# Binder Side Chains at a Mixed Helical Surface of a DUF4924 Protein

## The site and the starting design

The target, a DUF4924 domain-containing protein from a Cytophagales bacterium, presents a surface that is neither greasy nor uniformly charged. Its helices offer hydrophobic and aromatic side chains (V99, M154, V158, Y163, Y166) interleaved with bases (K137, R140, R169), acids (E14, E159) and polar groups (H103, H155, S162). A binder must bury nonpolar area here without stranding charges.

Target sequence: MASLEDKRVQNISEYIIQVYQAEDLIRQHKFNLDALFAEHIDALGGSEEEKSQNRAWYTKVAHALEEEGSQEKGHLGRLDEYIKELNEIHFHLLRSDRVYRGHFDQAKLHINRHMQAHGGELSNPIQICLNGIFLFKSKRAKQEALTESDREGMHAFVELCSYLSYRYRSRHESNGSD

The starting binder was a 78-residue minibinder whose two helices both met this surface.

Starting binder sequence: NPLIKKYKPVLIDEYEFLSGLLAKRSKQLTQAIQEVKDAEEEDEPDEKNVKELKDAVKYPIESMEDIIKKMKDIEKAL

Here is the predicted structure of the unmutated complex.
Amino acid sequence: MASLEDKRVQNISEYIIQVYQAEDLIRQHKFNLDALFAEHIDALGGSEEEKSQNRAWYTKVAHALEEEGSQEKGHLGRLDEYIKELNEIHFHLLRSDRVYRGHFDQAKLHINRHMQAHGGELSNPIQICLNGIFLFKSKRAKQEALTESDREGMHAFVELCSYLSYRYRSRHESNGSD
Amino acid sequence: NPLIKKYKPVLIDEYEFLSGLLAKRSKQLTQAIQEVKDAEEEDEPDEKNVKELKDAVKYPIESMEDIIKKMKDIEKAL
């Protein structure tokens, strides 16, 4: 069985969102990882092996943020490289894959709405989708009211990014990457 | 996932979201299968196009398996 990390990497969009969530939690705790572990890992149960793996994961993310000088804001630089590749695949698929075009047609109004409300550029639409998914998950975790439009946008973004992540994996399995 | 057990209302919302996504993916699978059939029945089938459509059937299948696993994990946490 693949590790939890290997399984997350098989869906690159979910991996990026998971890292975004870790970055946010680490910053909320001001890099006090013992407090983070107590509140979000140790108190919630699970096996000692699972807790140890989760602690190592957050420690790696926190260390990477410190190495990059991103303790206050921003995202780990390697995530930007994944998103750049995802955008390249996105534009290729718009020309070559009618299933992907169908997913994009359902998402494009929501991308524009999210961009107008929260910023972003249409030259980087996959970043807008990932930011939207992260925002929606953050609202749900805080039990904030979610509009029907929020749910529809979340659906559309997840649909698009899930298909795109599938095509990303296929590209790398066909020896398109290291 | 240790965060899932603490947040029961969040887990219920996620389960409902996944249920909707599963239904939509099921419709996408039906459509993908029909597109393969239609492409194979053309007078002069384009073999590259048929292969691409057959490969595209794999996505909704794999996605549905992943969604079902996530829903089962939530059921165990509730």

In helix 1, F17 lay against target M154, H155 and V158, while E14 paired with target R140. In helix 2, Y59 covered target S162, Y163 and Y166, and E62 paired with target R169. All structures and all effects on binding reported here were computed by a structure prediction model that scored the interface; none was measured. Each trial was compared with the incumbent, the best design up to that point.

## From the helix 2 interior to the arginine patch

Trial 1 made the substitution L53I in helix 2, where L53 had no lasting contact with the target. The L53I mutant was predicted to bind the target just as the incumbent did, and the incumbent was retained. I53 made no lasting contact either. Elsewhere, binder N1 gained a hydrogen bond to the backbone of target A43 and V10 reached target R140 and Q143, while R25 lost its salt bridge with target E159. These gains and losses may have offset one another.

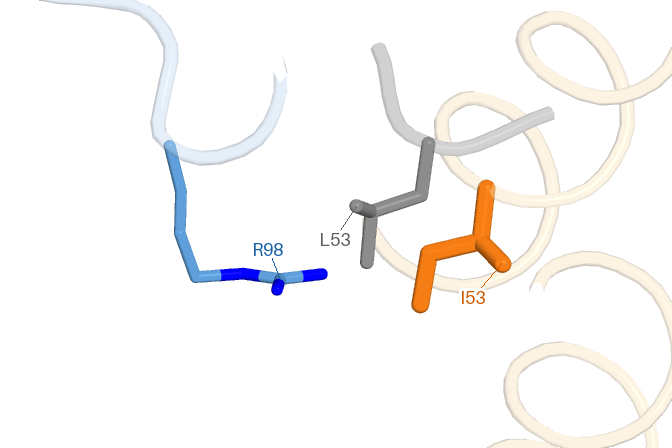
Close-up of L53I near target R98, with the old side chain in gray, the new one in orange and the target residue in blue. Here and below, any dashes link polar atoms that lie close in one sampled model; the text follows the consensus of the predictions, so the two can differ.

Trial 2 combined F17R + Y59F. F17 lay against target M154, H155 and V158; Y59 touched S162, Y163 and Y166, with hydrogen bonds to S162 and to the backbone of Y163. F17R + Y59F in the binder was expected to lower affinity for the target by a wide margin, so the incumbent stayed. The model no longer placed the binder with confidence, leaving no contacts to interpret. A charged arginine probably suited the largely nonpolar F17 site poorly, but the pair did not show how much each substitution cost.

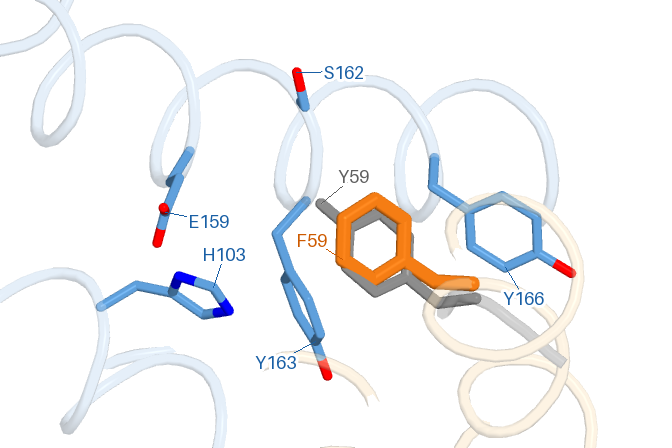
Close-up of Y59F with target H103, E159, S162, Y163 and Y166.

Trial 3 tested D13E in helix 1, where D13 rested on target R140. With this single change the binder was predicted to bind the target better, and D13E became part of the incumbent. E13 kept its place against R140 and added a salt bridge with target R151. The likely reason is that glutamate, which carries the same charge on a longer side chain, could reach a second arginine.

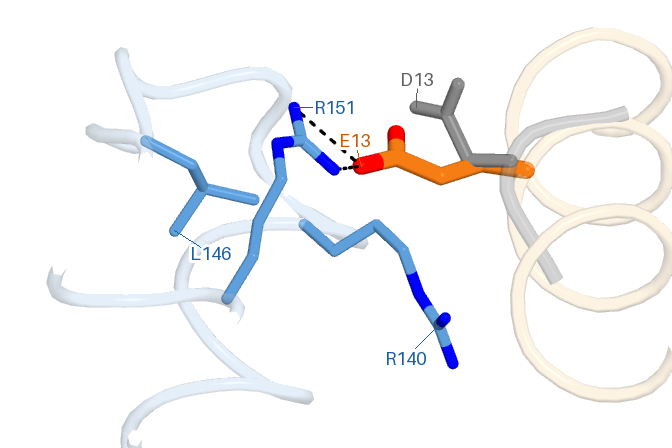
Close-up of D13E with target R140, L146 and R151.

## Acidic positions and the interface margins

Trial 4 replaced an acid in helix 2 with D66V. D66 sat close to target E14, a pairing of like charges. The binder was altered by D66V, and its predicted grip on the target was thereby loosened; the substitution was dropped. V66 made no lasting contact. L21 gained contact with target V158, but Y59 lost its hydrogen bond to target S162. That lost bond may have contributed, though the contacts do not fully explain why removing an apparent repulsion was unfavorable.

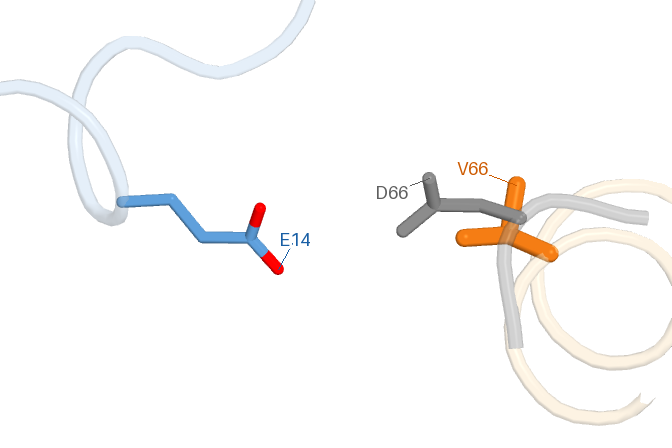
Close-up of D66V with target E14.

Trial 5 reversed a charge in helix 1 with K5E, at a position with no lasting target contact. The K5E variant was computed to be likely on par with the incumbent, which remained unchanged. E5 also stayed clear of the target, so the charge reversal probably had little nearby to act on.

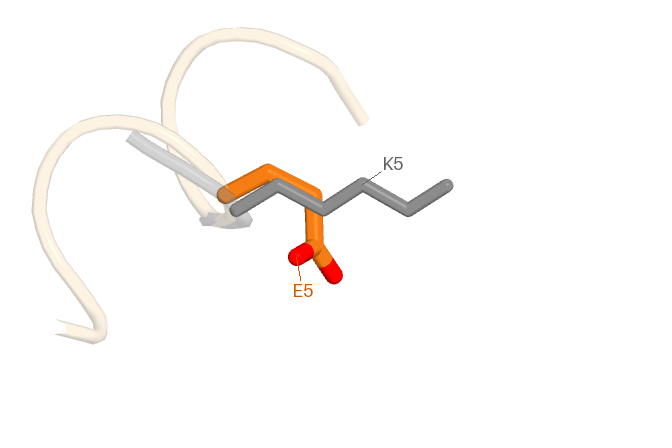
Close-up of K5E, with no target residue close enough to be drawn.

Trial 6 joined P9K + A56N + D73N. None of the three original residues had a lasting contact with the target. The effect of P9K + A56N + D73N on predicted binding was favorable, and all three were carried forward. K9 came to the edge of target Q143, N56 came to the edge of R98 and V99, and N73 remained free. K6, itself unchanged, now lay against Q143. Added polar contact at the margin may have helped, but the trial could not divide the credit among the three.

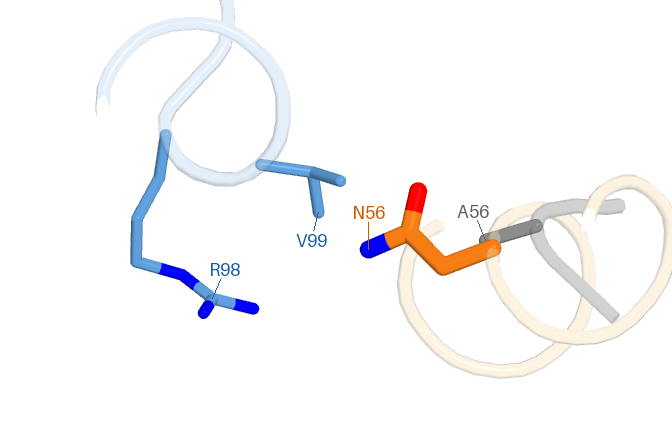
Close-up of A56N with target R98 and V99.

Trial 7 paired E14P + D66T. Binder E14 lay against target R140 and formed a salt bridge with it, while D66 was again near the target's own E14. The E14P + D66T mutant was predicted to bind the target far less avidly than the incumbent, which was kept. The complex could not be modelled with confidence. Proline cannot replace glutamate's charge and tends to disrupt helices, a likely source of harm, although the share due to D66T remained unknown.

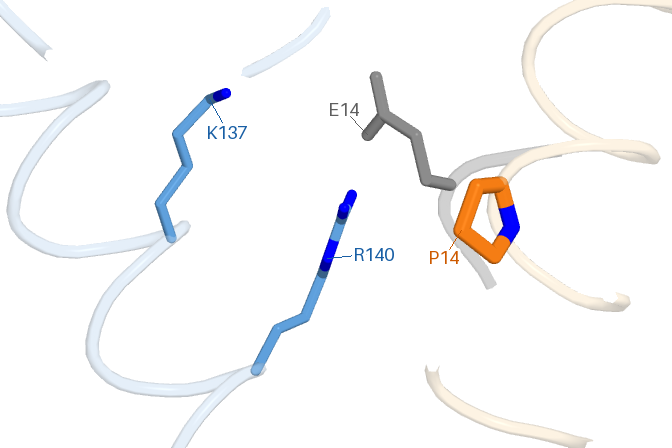
Close-up of E14P with target K137 and R140.

## The hydrophobic stretch of helix 1 and its charged borders

Trial 8 trimmed two nonpolar residues with F17M + L21V. F17 covered target M154, H155 and V158, and L21 lay against E159. F17M + L21V in the binder was expected to lower affinity for the target sharply, and neither change was kept. M17 retained only H155, V21 was left at the edge of E159, and K24 lost its salt bridge with E159. The smaller nonpolar surfaces probably covered this stretch less well, with the two effects unseparated.

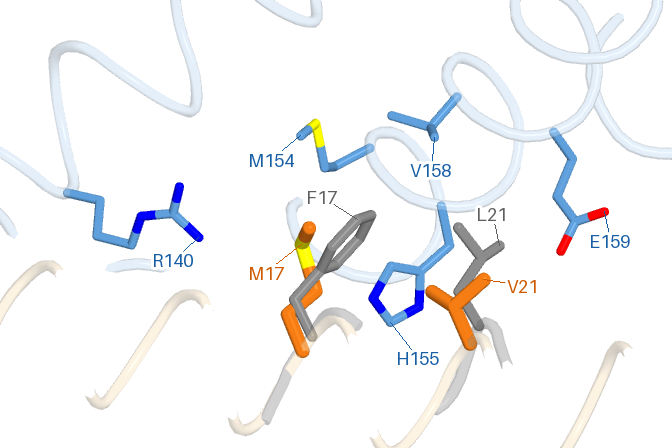
Close-up of F17M and L21V with target R140, M154, H155, V158 and E159.

Trial 9 tested V10I + E62F. V10 made slight contact with target R140 and A141; E62 held a salt bridge with R169. The prediction for V10I + E62F was that it would bind the target much worse, and the incumbent stood. I10 settled against A141, and F62 lay against Y166 and R169. Contacts from K6 to Q143, Q28 to E159 and E35 to R98 were all lost. Phenylalanine could touch R169 but not neutralize it, a plausible part of the cost.

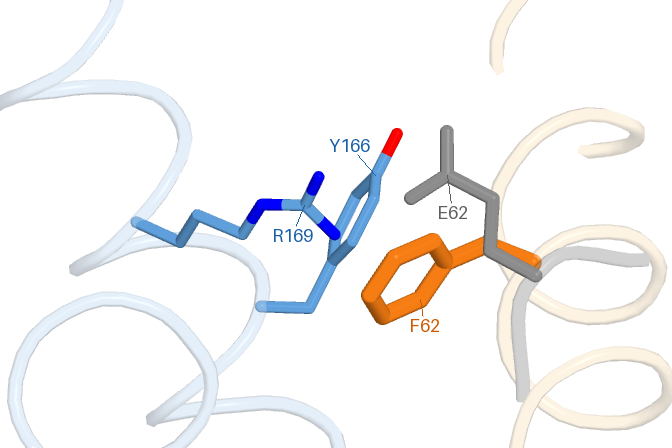
Close-up of E62F with target Y166 and R169.

Trial 10 introduced Q28R + I67V. Q28 was hydrogen-bonded to target E159, while I67 had no lasting contact. The binder was altered by Q28R + I67V, yet its predicted grip on the target was kept much as it was, and the incumbent did not change. R28 moved against target H103, and V67 stayed free. L21 gained V158, K24 gained H155 and R25 gained a hydrogen bond to S162. Against this, K24 lost its salt bridge with E159, Y59 lost its hydrogen bond to S162, and D66 was no longer close to target E14. The new contacts may have balanced those given up.

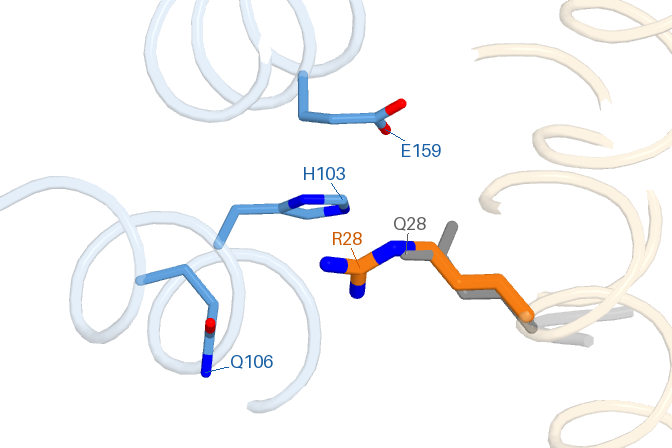
Close-up of Q28R with target H103, Q106 and E159.

## The start of helix 1 and the E159 contact

Trial 11 changed the first turns of the binder with L3P + I4A. L3 skimmed target E39, A43 and L44, and I4 skimmed A43 and L44. The L3P + I4A variant was computed to be likely looser than the incumbent, and it was set aside. Neither P3 nor A4 kept a lasting contact. Loss of even this light nonpolar coverage may have mattered, though the two positions were not tested apart.

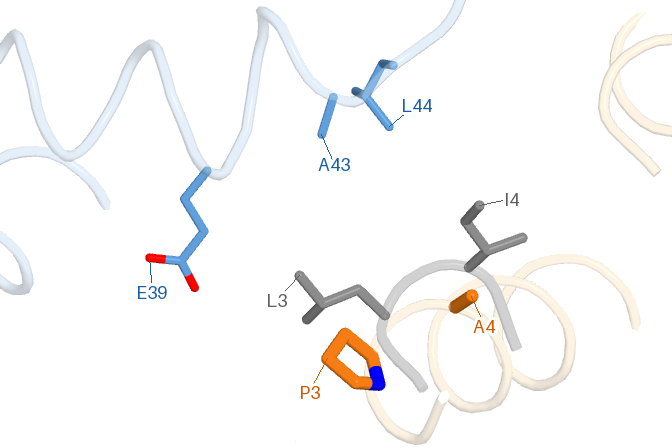
Close-up of L3P and I4A with target E39, A43 and L44.

Trial 12 combined Y7R + K24S. Y7 lay against target L44, and K24 formed a salt bridge with E159. The effect of Y7R + K24S on predicted binding was favorable, and both substitutions entered the incumbent. R7 still lay against L44, while S24 exchanged the salt bridge for a hydrogen bond to E159. These contacts do not clearly explain the gain, nor do they show which substitution supplied it.

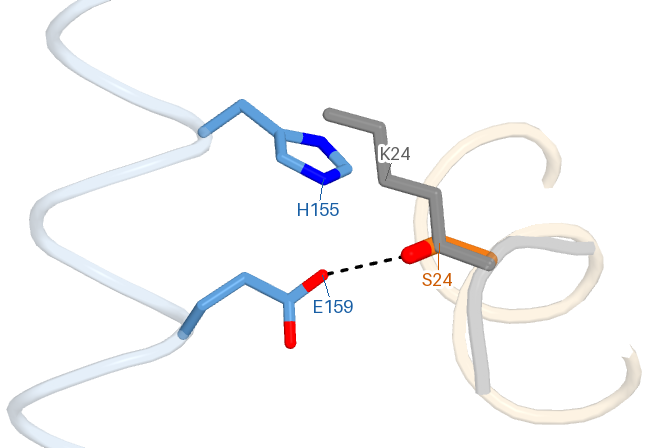
Close-up of K24S with target H155 and E159.

## Helix 2 and the tyrosine face

Trial 13 made N49E + P60L, at two helix 2 positions without lasting target contact. The N49E + P60L mutant was predicted to bind the target more avidly than the incumbent, and it became the new one. E49 and L60 still made no lasting contact, but D55 now lay against target Y166 and hydrogen-bonded to it. Leucine suits a helix better than proline, so an indirect effect through the binder's own structure is possible, but the pair leaves this unproven.

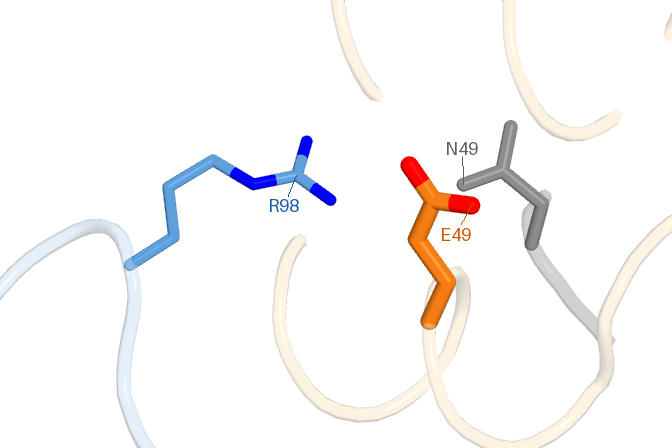
Close-up of N49E with target R98.

Trial 14 changed three neighboring residues: K58F + Y59F + E62D. K58 lightly touched target Y166; Y59 covered S162, Y163 and Y166 and made its two hydrogen bonds; E62 paired with R169. K58F + Y59F + E62D in the binder was expected to lower affinity for the target greatly, and the incumbent was retained. F58 still grazed Y166. F59 kept its three neighbors but lost both hydrogen bonds, while D62 kept the salt bridge and also met Y166. L3 gained E39, L21 lost E159, and D55 lost Y166. The missing tyrosine hydroxyl is a plausible contributor, not an isolated cause.

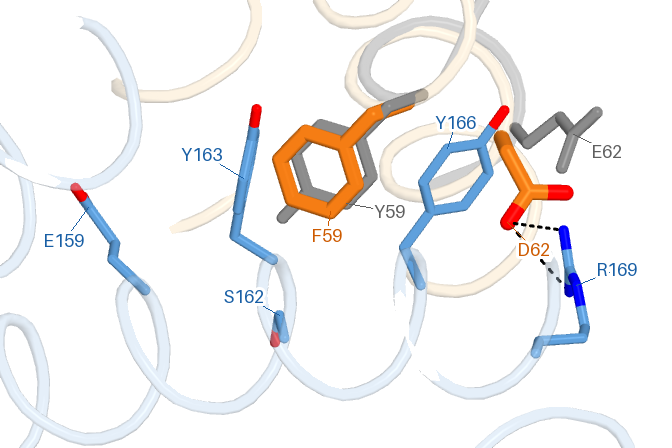
Close-up of Y59F and E62D with target E159, S162, Y163, Y166 and R169.

Trial 15 joined the two helices in one test, E13W + Y59V. E13 rested on target R140, and Y59 held the contacts described above. E13W + Y59V was predicted to bind the target much worse and was not carried forward. The modelled binder shifted position. W13 met Q143 instead, and V59 still touched S162, Y163 and Y166, without hydrogen bonds. F17 moved onto F136 and R140, losing H155, which L21 now touched; K6 lost Q143 and binder E14 lost its packing against R140. Both substitutions removed polar groups that had suited their surroundings, which may account for some of the loss.

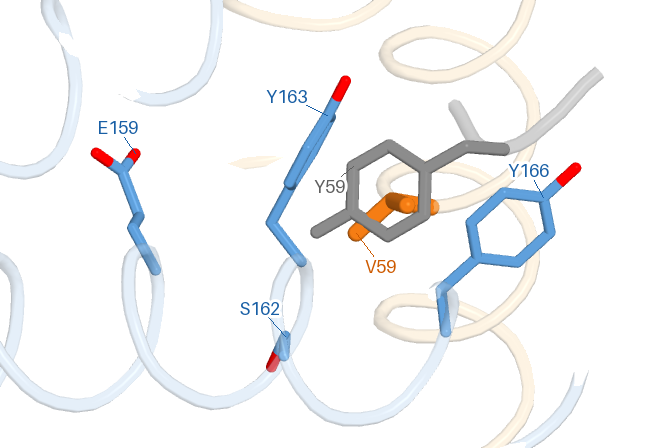
Close-up of Y59V with target E159, S162, Y163 and Y166.

Trial 16 tested E49R + D55N. E49 had no lasting contact, while D55 lay against target Y166 and hydrogen-bonded to it. The binder was altered by E49R + D55N, with its predicted grip on the target kept about as it was; the incumbent stayed in place. R49 came near the like-charged target R98, and N55 kept the hydrogen bond but not the closer packing. Retention of that bond may explain the small net effect.

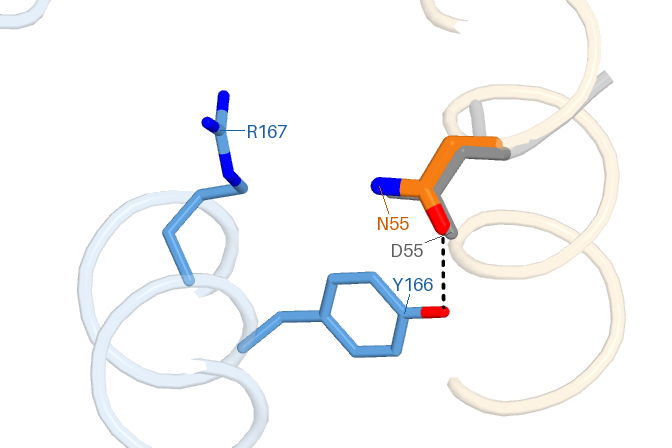
Close-up of D55N with target Y166 and R167.

## The helix 1 contact with V158 and E159

Trial 17 examined L21Y alone. L21 lay against target V158 and E159. The L21Y variant was computed to be likely far looser than the incumbent, which was retained. Y21 hydrogen-bonded to the backbone of target M154 and lay against H155 and V158, but F17 lost its contact with V158. The bulkier, more polar side chain probably disturbed the nonpolar packing, and its new hydrogen bond did not compensate in the prediction.

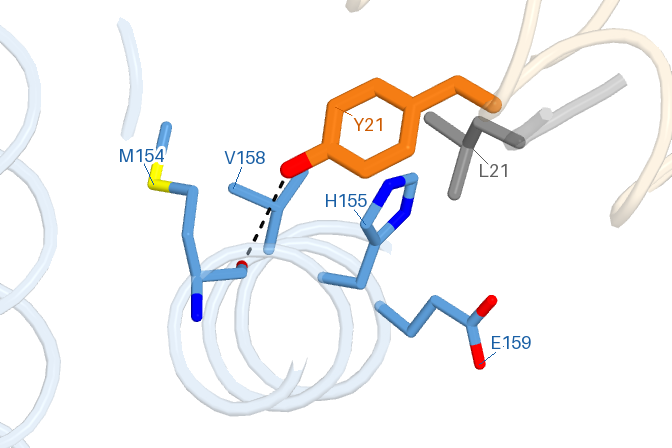
Close-up of L21Y with target M154, H155, V158 and E159.

## The final interface and what the target favors

The overall best design was the incumbent from trial 13, carrying Y7R, P9K, D13E, K24S, N49E, A56N, P60L and D73N. It was predicted to bind far better than the starting design.

Final binder sequence: NPLIKKRKKVLIEEYEFLSGLLASRSKQLTQAIQEVKDAEEEDEPDEKEVKELKDNVKYLIESMEDIIKKMKNIEKAL

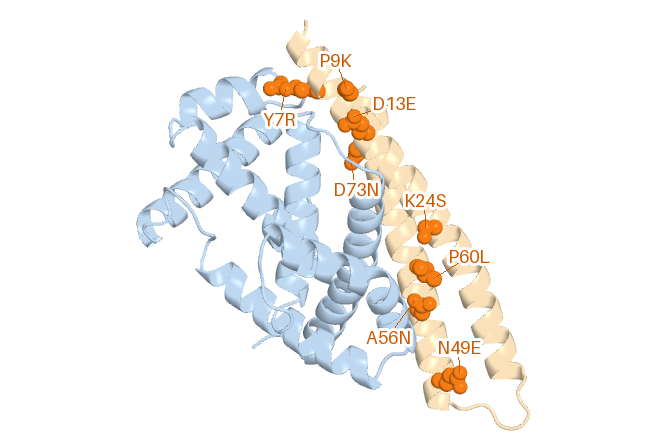
The whole final complex, with the target in pale blue, the binder in pale orange and the side chains that differ from the start as orange spheres.

The predictions favored a nonpolar core on helix 1 bordered by matched charges. At position 17 they favored phenylalanine, against M154, H155 and V158; arginine and methionine both fell in much weaker pairs. At position 21 they favored leucine: tyrosine alone was far worse, and valine was part of a poor pair.

Opposite R140, they favored acids at positions 13 and 14. Glutamate at 13 was better than aspartate in a direct test, although its salt bridge with R151 did not persist in the final model. Opposite R169, glutamate at 62 was the favored choice, but its replacements were tested only in combinations. Near E159, R25 supplied a positive charge, while positions 24 and 28 tolerated changes within their pairs.

At position 59, the predictions favored tyrosine, which offers both an aromatic face and a hydroxyl for S162 and the backbone of Y163. Phenylalanine and valine kept the packing where the model showed it, yet every combination containing them was far worse. D55 or N55 could hydrogen-bond to Y166.

The predictions advise against placing charge in the F17 site, removing the acids that face R140 and R169, or putting proline at position 14. They also advise against assuming that an apparent repulsion is harmful, since D66V alone was predicted to weaken binding. Changes away from the contact surface were often neutral, but some came with gains, so such positions deserve testing one at a time.